# Nanobody mutations against the RRM domain of human negative elongation factor E

Target, the RRM domain of human negative elongation factor E: NTLYVYGEDMTPTLLRGAFSPFGNIIDLSMDPPRNCAFVTYEKMESADQAVAELNGTQVESVQLKVNIARK

Starting nanobody (both chains numbered sequentially, without an antibody scheme): QVQLQESGGGLVQAGGSLRLSCAASGRTSGIFAMGWFRQAPGKEREFVTAIMLSSGTTNYADSVKGRFTISRDNAKNTAYLQMNSLKPEDTAVYYCAGGARPEGNSNIIRFYWGQGTQVTVSS

The predicted pose of the binder on its target:
């Protein structure tokens, strides 16, 4: 239920805005030098929806790649 | 292409309640989510809550969970934020936000913001 997110110049506001509509986020971890973040949803269905809706989309000025992360 | 108008802010005593509204106009057919962020002086704008317009799925920041409730009226393109049990730390400018896919480009998401409404909670 954790997503790997890649995008140049992501901000916490952008990630919260883009990912919060799909469900409850229980962890958000950013690595700005590597242009990536990990988003953990409470429910797997939320993670599946977020991948389906956001992968390959441009949110504001940020082109996102979104995949299910493996621990 | 989307305009958001907030209303309902004001001054309230701790423990009190307020209800904010956000009406969307313009190219509203592309809006898929609405919500609120807030910004206190000297702090970054922080997420408060959002609702997915089609499913009604909601998400809340931990600091407001159980006290705030978001809802929507799709016929009016309006979202509502019921704020109960208000605390001084809830004092901020509250911004309505909308996520939309502009017509003819389903791979682009843009955020739209209202002008903000002040909420002040006195002790």
């Amino acid at each position: 239920n954790t997503l790997y997110v890649y995008g140049e110049d992501m901000t916490p506001t952008l990630l919260r805005g883009a990912f919060s509509p799909f469900g409850n986020i229980i962890d958000l971890s950013m690595d700005p030098p590597r242009n990536c973040a990990f988003v953990t949803y409470e429910k797997m269905e939320s993670a599946d929806q977020a991948v389906a809706e956001l992968n390959g989309t441009q949110v504001e000025s940020v082109q996102l790649k979104v995949n299910i992360a493996r621990k | 292409q989307v305009q958001l108008q907030e209303s309902g802010g004001g001054l309230v005593q701790a423990g009190g309640s307020l209800r904010l509204s956000c009406a969307a106009s313009g190219r509203t057919s592309g809006i898929f989510a609405m919500g609120w962020f807030r910004q206190a002086p000297g702090k970054e704008r922080e997420f408060v809550t959002a609702i997915m317009l089609s499913s009604g799925t909601t998400n809340y920041a931990d600091s407001v969970k159980g006290r705030f409730t978001i809802s929507r009226d799709n016929a009016k393109n309006t979202a509502y934020l019921q704020m109960n049990s208000l605390k001084p730390e809830d004092t901020a400018v509250y911004y309505c936000a909308g996520g939309a896919r502009p017509e003819g480009n389903s791979n682009i998401i843009r955020f739209y913001w209202g002008q903000g409404t002040q909420v002040t909670v006195s002790s």

All structures and binding effects here were computed rather than measured, and experiments might show something different.

## The CDR3 contact face and the CDR2 edge

In trial 1, F to R at position 111 seemed to leave predicted affinity far lower than that of the starting design, the first incumbent. Binder F111, in CDR3, had rested against target L14, G17 and A18 on a helix and against V59 and E60, with a backbone hydrogen bond to E60. With arginine, no reliable complex was obtained. A flexible, charged side chain was probably a poor substitute for an aromatic ring on this largely nonpolar patch.

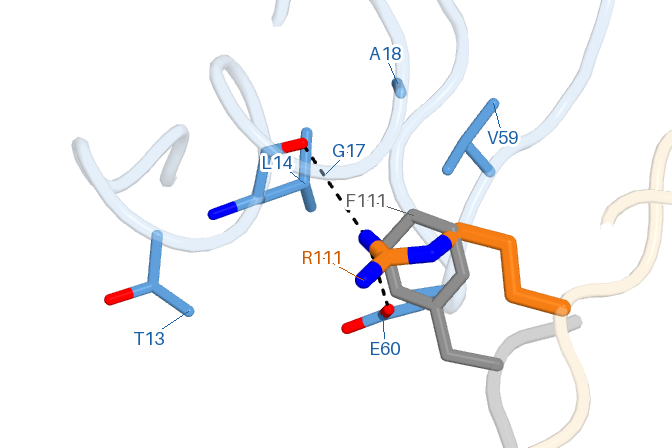
F to R at position 111, with the old side chain in gray, the new one in orange and target T13, L14, G17, A18, V59 and E60 in blue. Here and below, any dashes link polar atoms that lie close in one sampled model; some don't hold up in repeat predictions, and the text doesn't count them.

Scoring N to W at position 59 in trial 2 suggested poorer binding. Binder N59, in CDR2, had lain against the target loop residues G23 and N24, whereas the tryptophan variant could not be placed with confidence. The bulky indole may have been hard to accommodate beside a loop suited to a small polar partner.

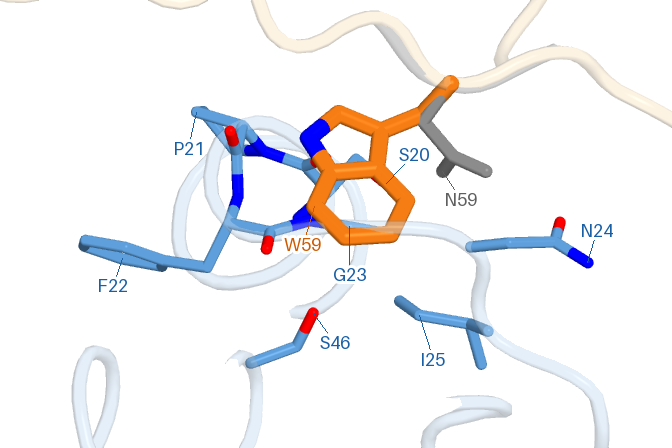
N to W at position 59, with the variant laid onto the earlier pose, near target S20, P21, F22, G23, N24 and I25.

Trial 3 combined M to L at position 52, N to H at position 107 and I to T at position 108, and our model suggested that recognition was essentially unaffected. In CDR2, binder L52 sat against target P21 as methionine had. In CDR3, H107 kept the main-chain hydrogen bond to target Q58, T108 only grazed target T57 and Q58, and binder I109 gained packing on target T57. The main contacts survived, consistent with the tie, and the incumbent was retained.

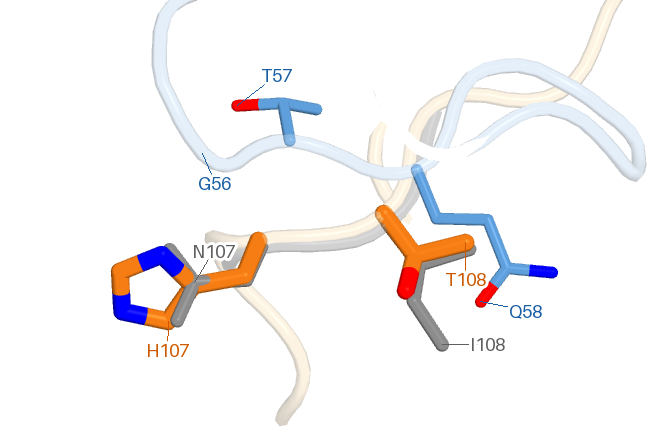
N to H at position 107 and I to T at position 108, beside target G56, T57 and Q58.

The variant in trial 4, N to Q at position 107, was expected to keep roughly the incumbent's affinity. Both residues bonded to target Q58 backbone to backbone. Such a bond does not use the side chain, which probably explained why a longer amide made little difference. The mutation was not kept.

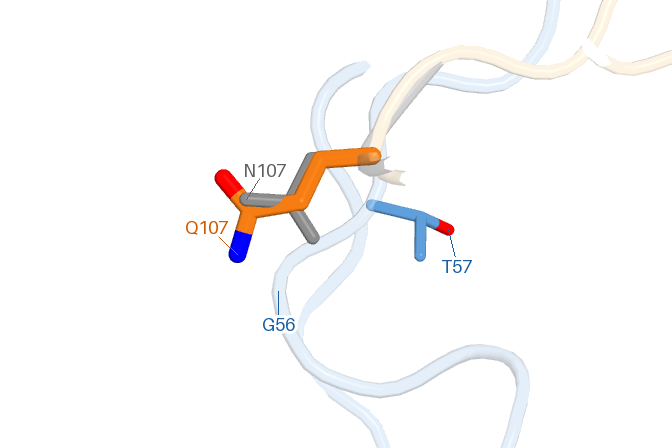
N to Q at position 107, beside target G56 and T57.

With M to W at position 52, N to H at position 107 and F to N at position 111, in trial 5, predicted recognition was far poorer than in the incumbent. No dependable pose remained to show the former contacts with target P21, Q58 and the patch around L14. Histidine at binder position 107 had been tolerated in trial 3, so the added bulk at 52 and the small polar residue at 111 were likelier causes, though neither was isolated.

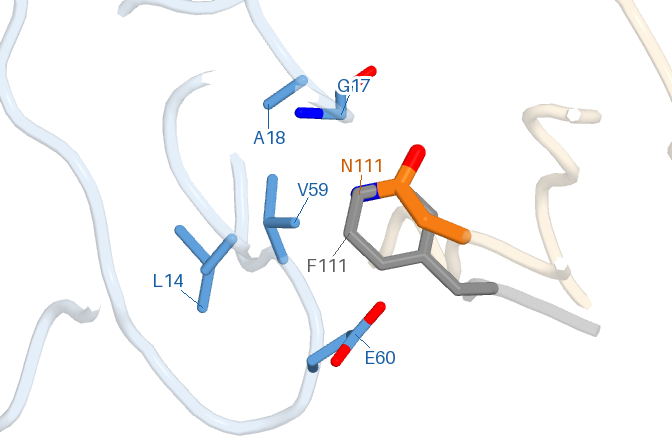
F to N at position 111, with target L14, G17, A18, V59 and E60.

Against the incumbent, trial 6, with A to Q at position 33, I to R at position 108 and F to I at position 111, likely lost on binding. Binder A33, in CDR1, had packed against target P21, I108 had skimmed Q58, and F111 had covered the nonpolar patch. The variant's placement was uncertain. Isoleucine preserved hydrophobicity without the ring's flat shape, and glutamine may have crowded P21, but the contributions could not be separated.

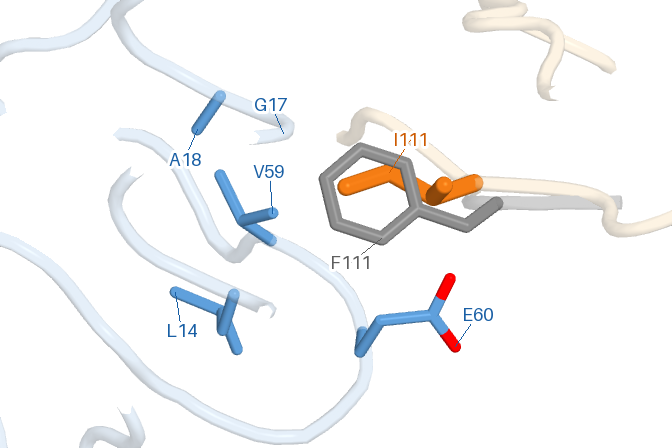
F to I at position 111, with target L14, G17, A18, V59 and E60.

## The loops around target P21

In trial 7, M to P at position 52 appeared to leave predicted affinity higher, and this variant became the incumbent. Methionine had packed against target P21, while proline made only glancing contact, so the contacts did not explain the gain. Proline restricts the backbone and may have held CDR2 in a favorable shape.

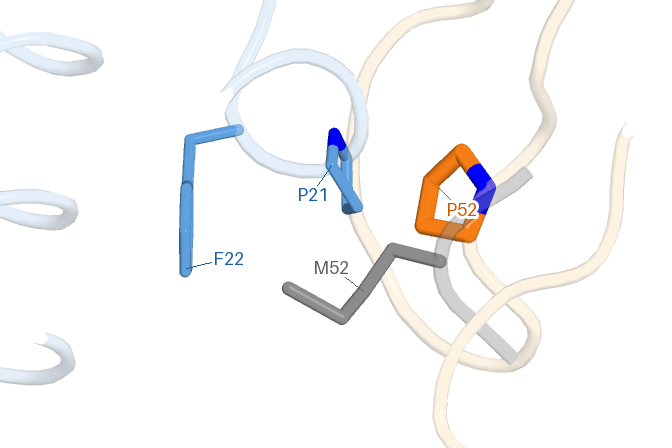
M to P at position 52, beside target P21 and F22.

Scoring T to P at position 57 in trial 8 suggested essentially unchanged binding. Binder T57, in CDR2, had brushed target S20, P21 and G23, and the proline brushed F22 and G23. One peripheral contact replaced another, and threonine was retained.

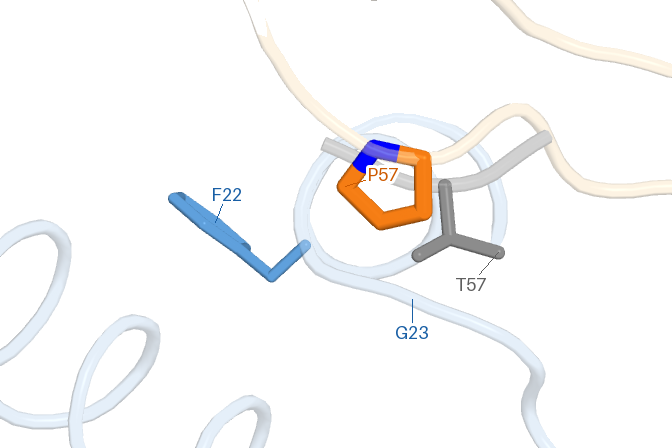
T to P at binder position 57, beside target F22 and G23.

Trial 9 brought together F to V at position 32, P to V at position 52 and R to K at position 110, which our model suggested greatly hindered recognition. Binder F32 and P52 had lightly touched target P21, and R110 had lightly touched E60. The variant had no trustworthy pose. Such faint contacts hardly accounted for the loss, although the two beta-branched valines might have altered the shapes of CDR1 and CDR2.

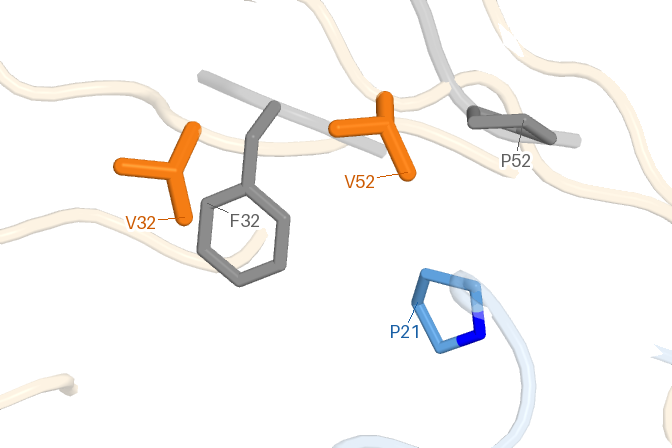
P to V at position 52 and F to V at position 32, around target P21.

## CDR3 along the target helix and strand

The variant in trial 10, G to I at position 99, was predicted to gain affinity and became the incumbent. Glycine at this CDR3 position had made no consistent contact, whereas isoleucine packed against target G17. A glycine leaves the helix surface open, and the new hydrophobic side chain plausibly filled that space. Elsewhere, binder R110 gained a hydrogen bond to the backbone of target E60, and framework F37 lost its packing against target R16.

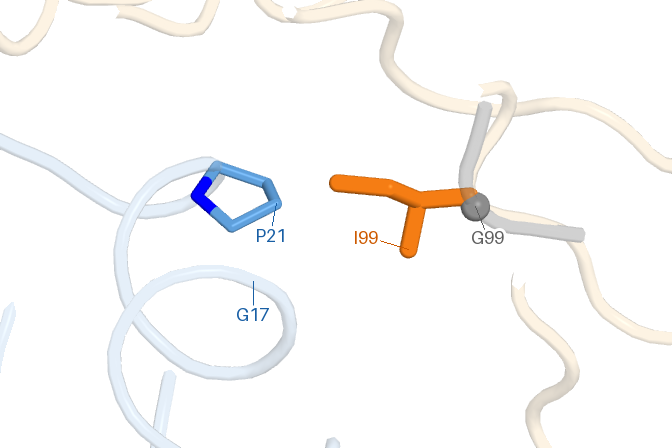
G to I at position 99, with target G17 and P21.

With S to P at position 106, N to R at position 107 and I to V at position 108, in trial 11, modelled recognition improved, and all three mutations were carried forward. Binder P106 grazed target T57 as serine had, R107 kept the main-chain bond to Q58, and V108 lightly met T57 as well as Q58. These nearly unchanged contacts did not explain the improvement. Stiffening of CDR3 by proline was one possibility, but no mutation could be credited individually.

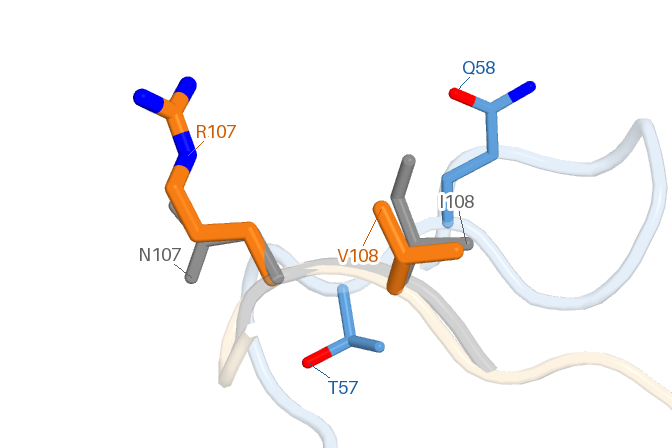
N to R at position 107 and I to V at position 108, beside target T57 and Q58.

## The central patch and its CDR1 and CDR2 rim

Against the incumbent, T to A at position 58 in trial 12 likely tied on binding. Binder T58, in CDR2, had only skimmed target N24, and alanine made no persistent contact. The threonine side chain apparently contributed little, and the incumbent stood.

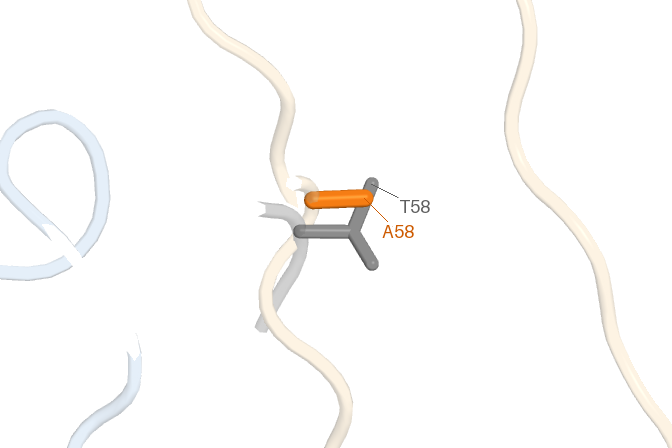
T to A at binder position 58, with no target residue close enough to be drawn.

In trial 13, F to D at position 111 seemed to leave predicted affinity far lower. The ring's packing against target L14, G17, A18, V59 and E60 gave way to an unreliable pose. Aspartate would have put a short, negatively charged group on a nonpolar surface next to the acidic E60. Since arginine had also fared badly, loss of the hydrophobic ring probably mattered more than the sign of the charge.

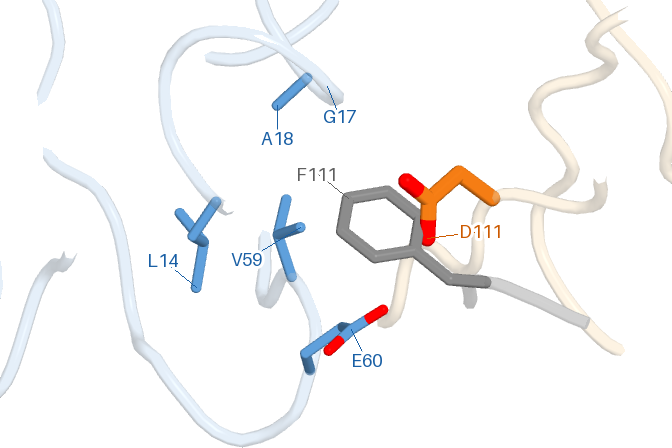
F to D at position 111, with target L14, G17, A18, V59 and E60.

Scoring trial 14, with F to Y at position 32, P to V at position 106 and R to T at position 110, suggested poorer binding. Binder F32 by then packed against target P21, and tyrosine did likewise. V106 and T110 kept the marginal contacts of their predecessors with target T57 and E60, respectively. The contacts left the decline unexplained, and the added hydroxyl, the lost proline and the lost positive charge near E60 all remained candidates.

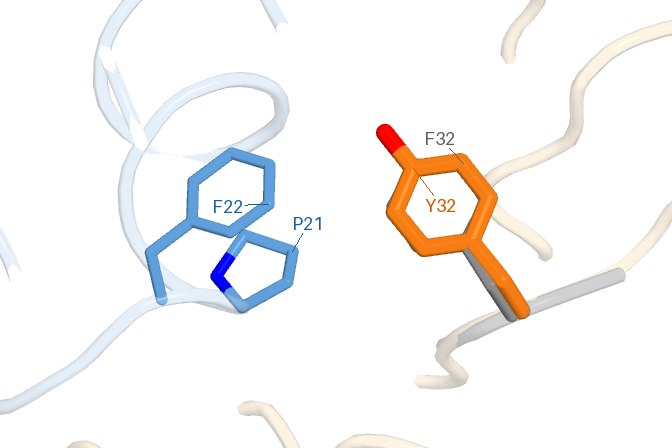
F to Y at position 32, beside target P21 and F22.

Trial 15 combined A to V at position 50, N to D at position 59 and I to L at position 109, and our model suggested little net effect on recognition. In CDR2, V50 packed against target S20 and P21, where alanine had just reached S20. Binder N59 had hydrogen-bonded to the backbone of target S20 and G23. D59 instead bonded to S20 and the backbone of I25 and formed a salt bridge with R16, while still packing on S20 and N24.

In CDR3, L109 kept the main-chain bonds to target Q58 and E60 and the packing on V59, but lost the packing on T57. That loss, or the cost of removing water from a carboxylate, may have offset the new contacts. None of these mutations was kept.

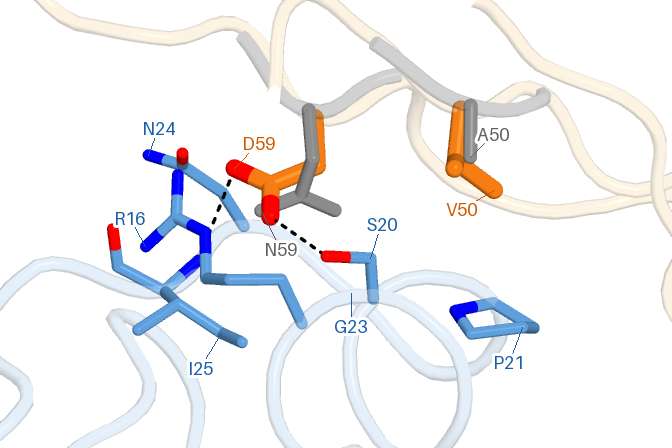
N to D at position 59 and A to V at position 50, with target R16, S20, P21, G23, N24 and I25.

The variant in trial 16, carrying F to L at position 32, T to A at position 58 and A to G at position 100, was expected to gain affinity and became the incumbent. Binder L32 packed against target F22 as well as P21. A58 remained marginal at target N24, and neither residue at CDR3 position 100 made steady contact. Binder P52 gained packing on target P21, N59 gained a hydrogen bond to S20, and framework F47 gained T13 while losing S20.

Alanine at binder position 58 had been neutral alone, which pointed toward a better fit of leucine or a loop adjustment permitted by glycine. The trial did not distinguish between them.

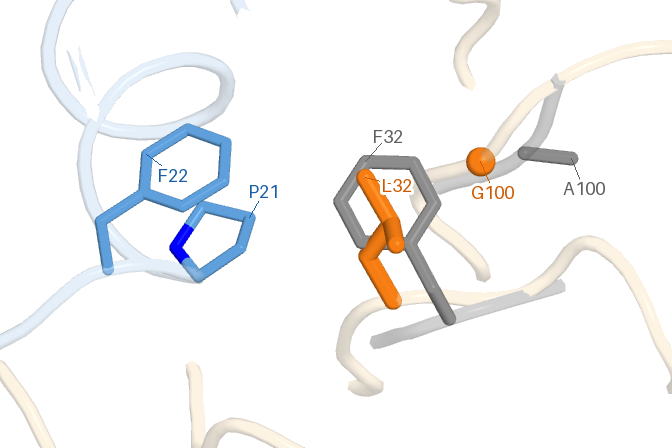
F to L at position 32 and A to G at position 100, with target P21 and F22.

## The CDR3 contacts and the seating of the framework

With I to V at position 99, R to D at position 101 and F to L at position 111, in trial 17, predicted recognition was far poorer than in the incumbent. Binder R101 had formed a salt bridge with target E53 and a hydrogen bond to its backbone, whereas D101 made no lasting contact. L111 kept target L14, G17 and E60 but lost V59, and V99 retained G17 and added P21.

Framework contacts also moved, with binder R45 and F47 releasing target T13, and L32 came off P21. Charge reversal opposite E53 and reduced coverage of the nonpolar patch were both plausible causes.

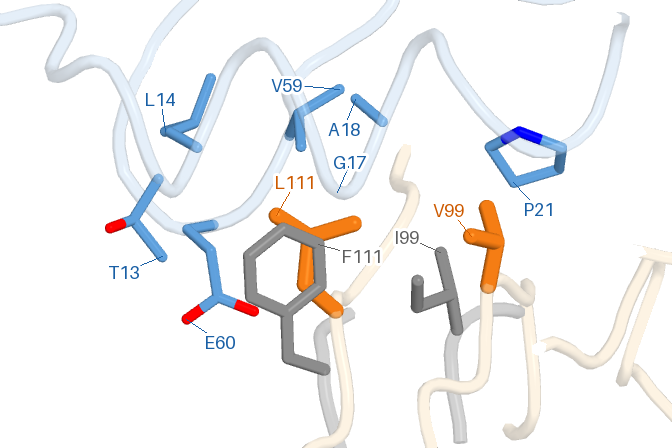
F to L at position 111 and I to V at position 99, with target T13, L14, G17, A18, P21, V59 and E60.

Against the incumbent, trial 18, with A to Y at position 33, S to R at position 54 and R to G at position 107, likely lost on binding by a wide margin. Binder Y33 reached target F22 in addition to P21, R54 in CDR2 lost serine's faint contact with P21, and G107 kept the main-chain bond to Q58. The pose shifted, taking binder L32 off target P21 and F37 and F47 off T13. Tyrosine may have wedged the partners out of register, or glycine may have loosened CDR3, but neither was tested alone.

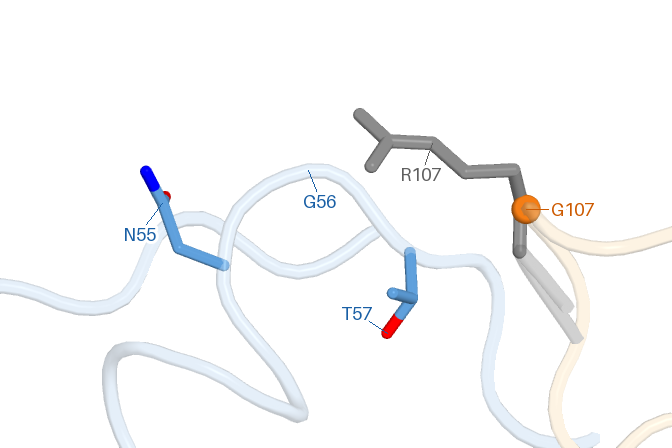
R to G at position 107, beside target N55, G56 and T57.

In trial 19, I to T at position 109, R to L at position 110 and F to L at position 111 seemed to leave predicted affinity far lower. Binder T109 kept its main-chain bonds and its packing on target V59 but lost T57. L110 packed against target E60, which arginine had only grazed. L111 kept G17 and E60 and reached T13, but lost L14 and V59. Binder F47 also released target T13 and G17, and N59 lost a hydrogen bond to S20. The backbone bonds to Q58 and E60 survived, so thinner hydrophobic packing was a plausible, though unisolated, cause.

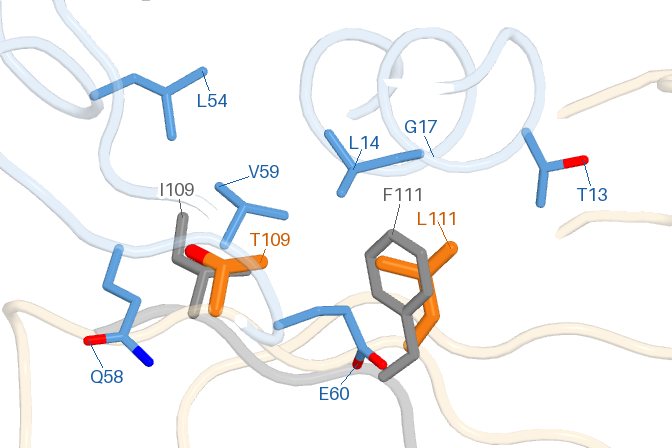
F to L at position 111 and I to T at position 109, with target T13, L14, G17, L54, Q58, V59 and E60.

## The interface as a whole

The best design was the variant from trial 16, with a confidently modelled interface and far better predicted binding than the start. It carried L32, P52, A58, I99, G100, P106, R107 and V108.

Final sequence: QVQLQESGGGLVQAGGSLRLSCAASGRTSGILAMGWFRQAPGKEREFVTAIPLSSGTANYADSVKGRFTISRDNAKNTAYLQMNSLKPEDTAVYYCAGIGRPEGNPRVIRFYWGQGTQVTVSS

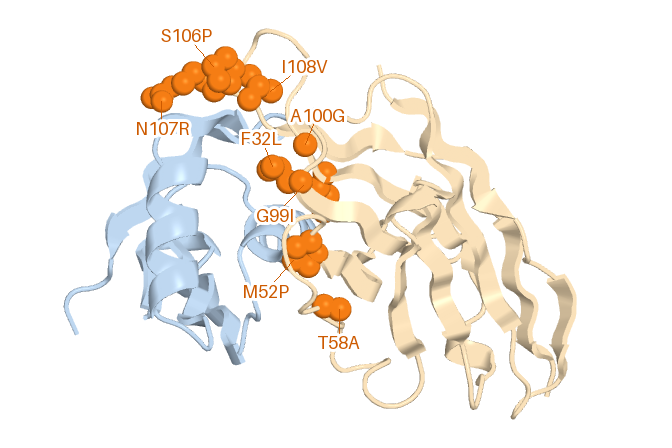
The whole final complex, with the target in pale blue, the binder in pale orange and the side chains that differ from the start as orange spheres.

The predictions favored a hydrophobic CDR3 core, with binder F111 over target L14, G17, V59 and E60, I99 against G17, and I109 against T57 and V59. Binder positions 107 and 109 paired with target Q58 and E60 through the backbone, and 107 accepted several polar side chains. The best design also kept binder R101 opposite target E53.

Around target P21, the predictions favored compact nonpolar residues, namely binder L32, A33 and P52. A small polar residue at binder position 59 suited target S20 and the loop from G23 to I25, while framework F37, R45 and F47 met the helix around target T13. Binder positions 57 and 58 tolerated the substitutions tried.

The predictions weighed most clearly against charge at binder position 111, where every variant lacking phenylalanine fared worse, and against tryptophan at 59. Larger residues at 33, an acidic residue at 101 and replacement of R110 were disfavored only in combination with other mutations, so those cautions were less certain.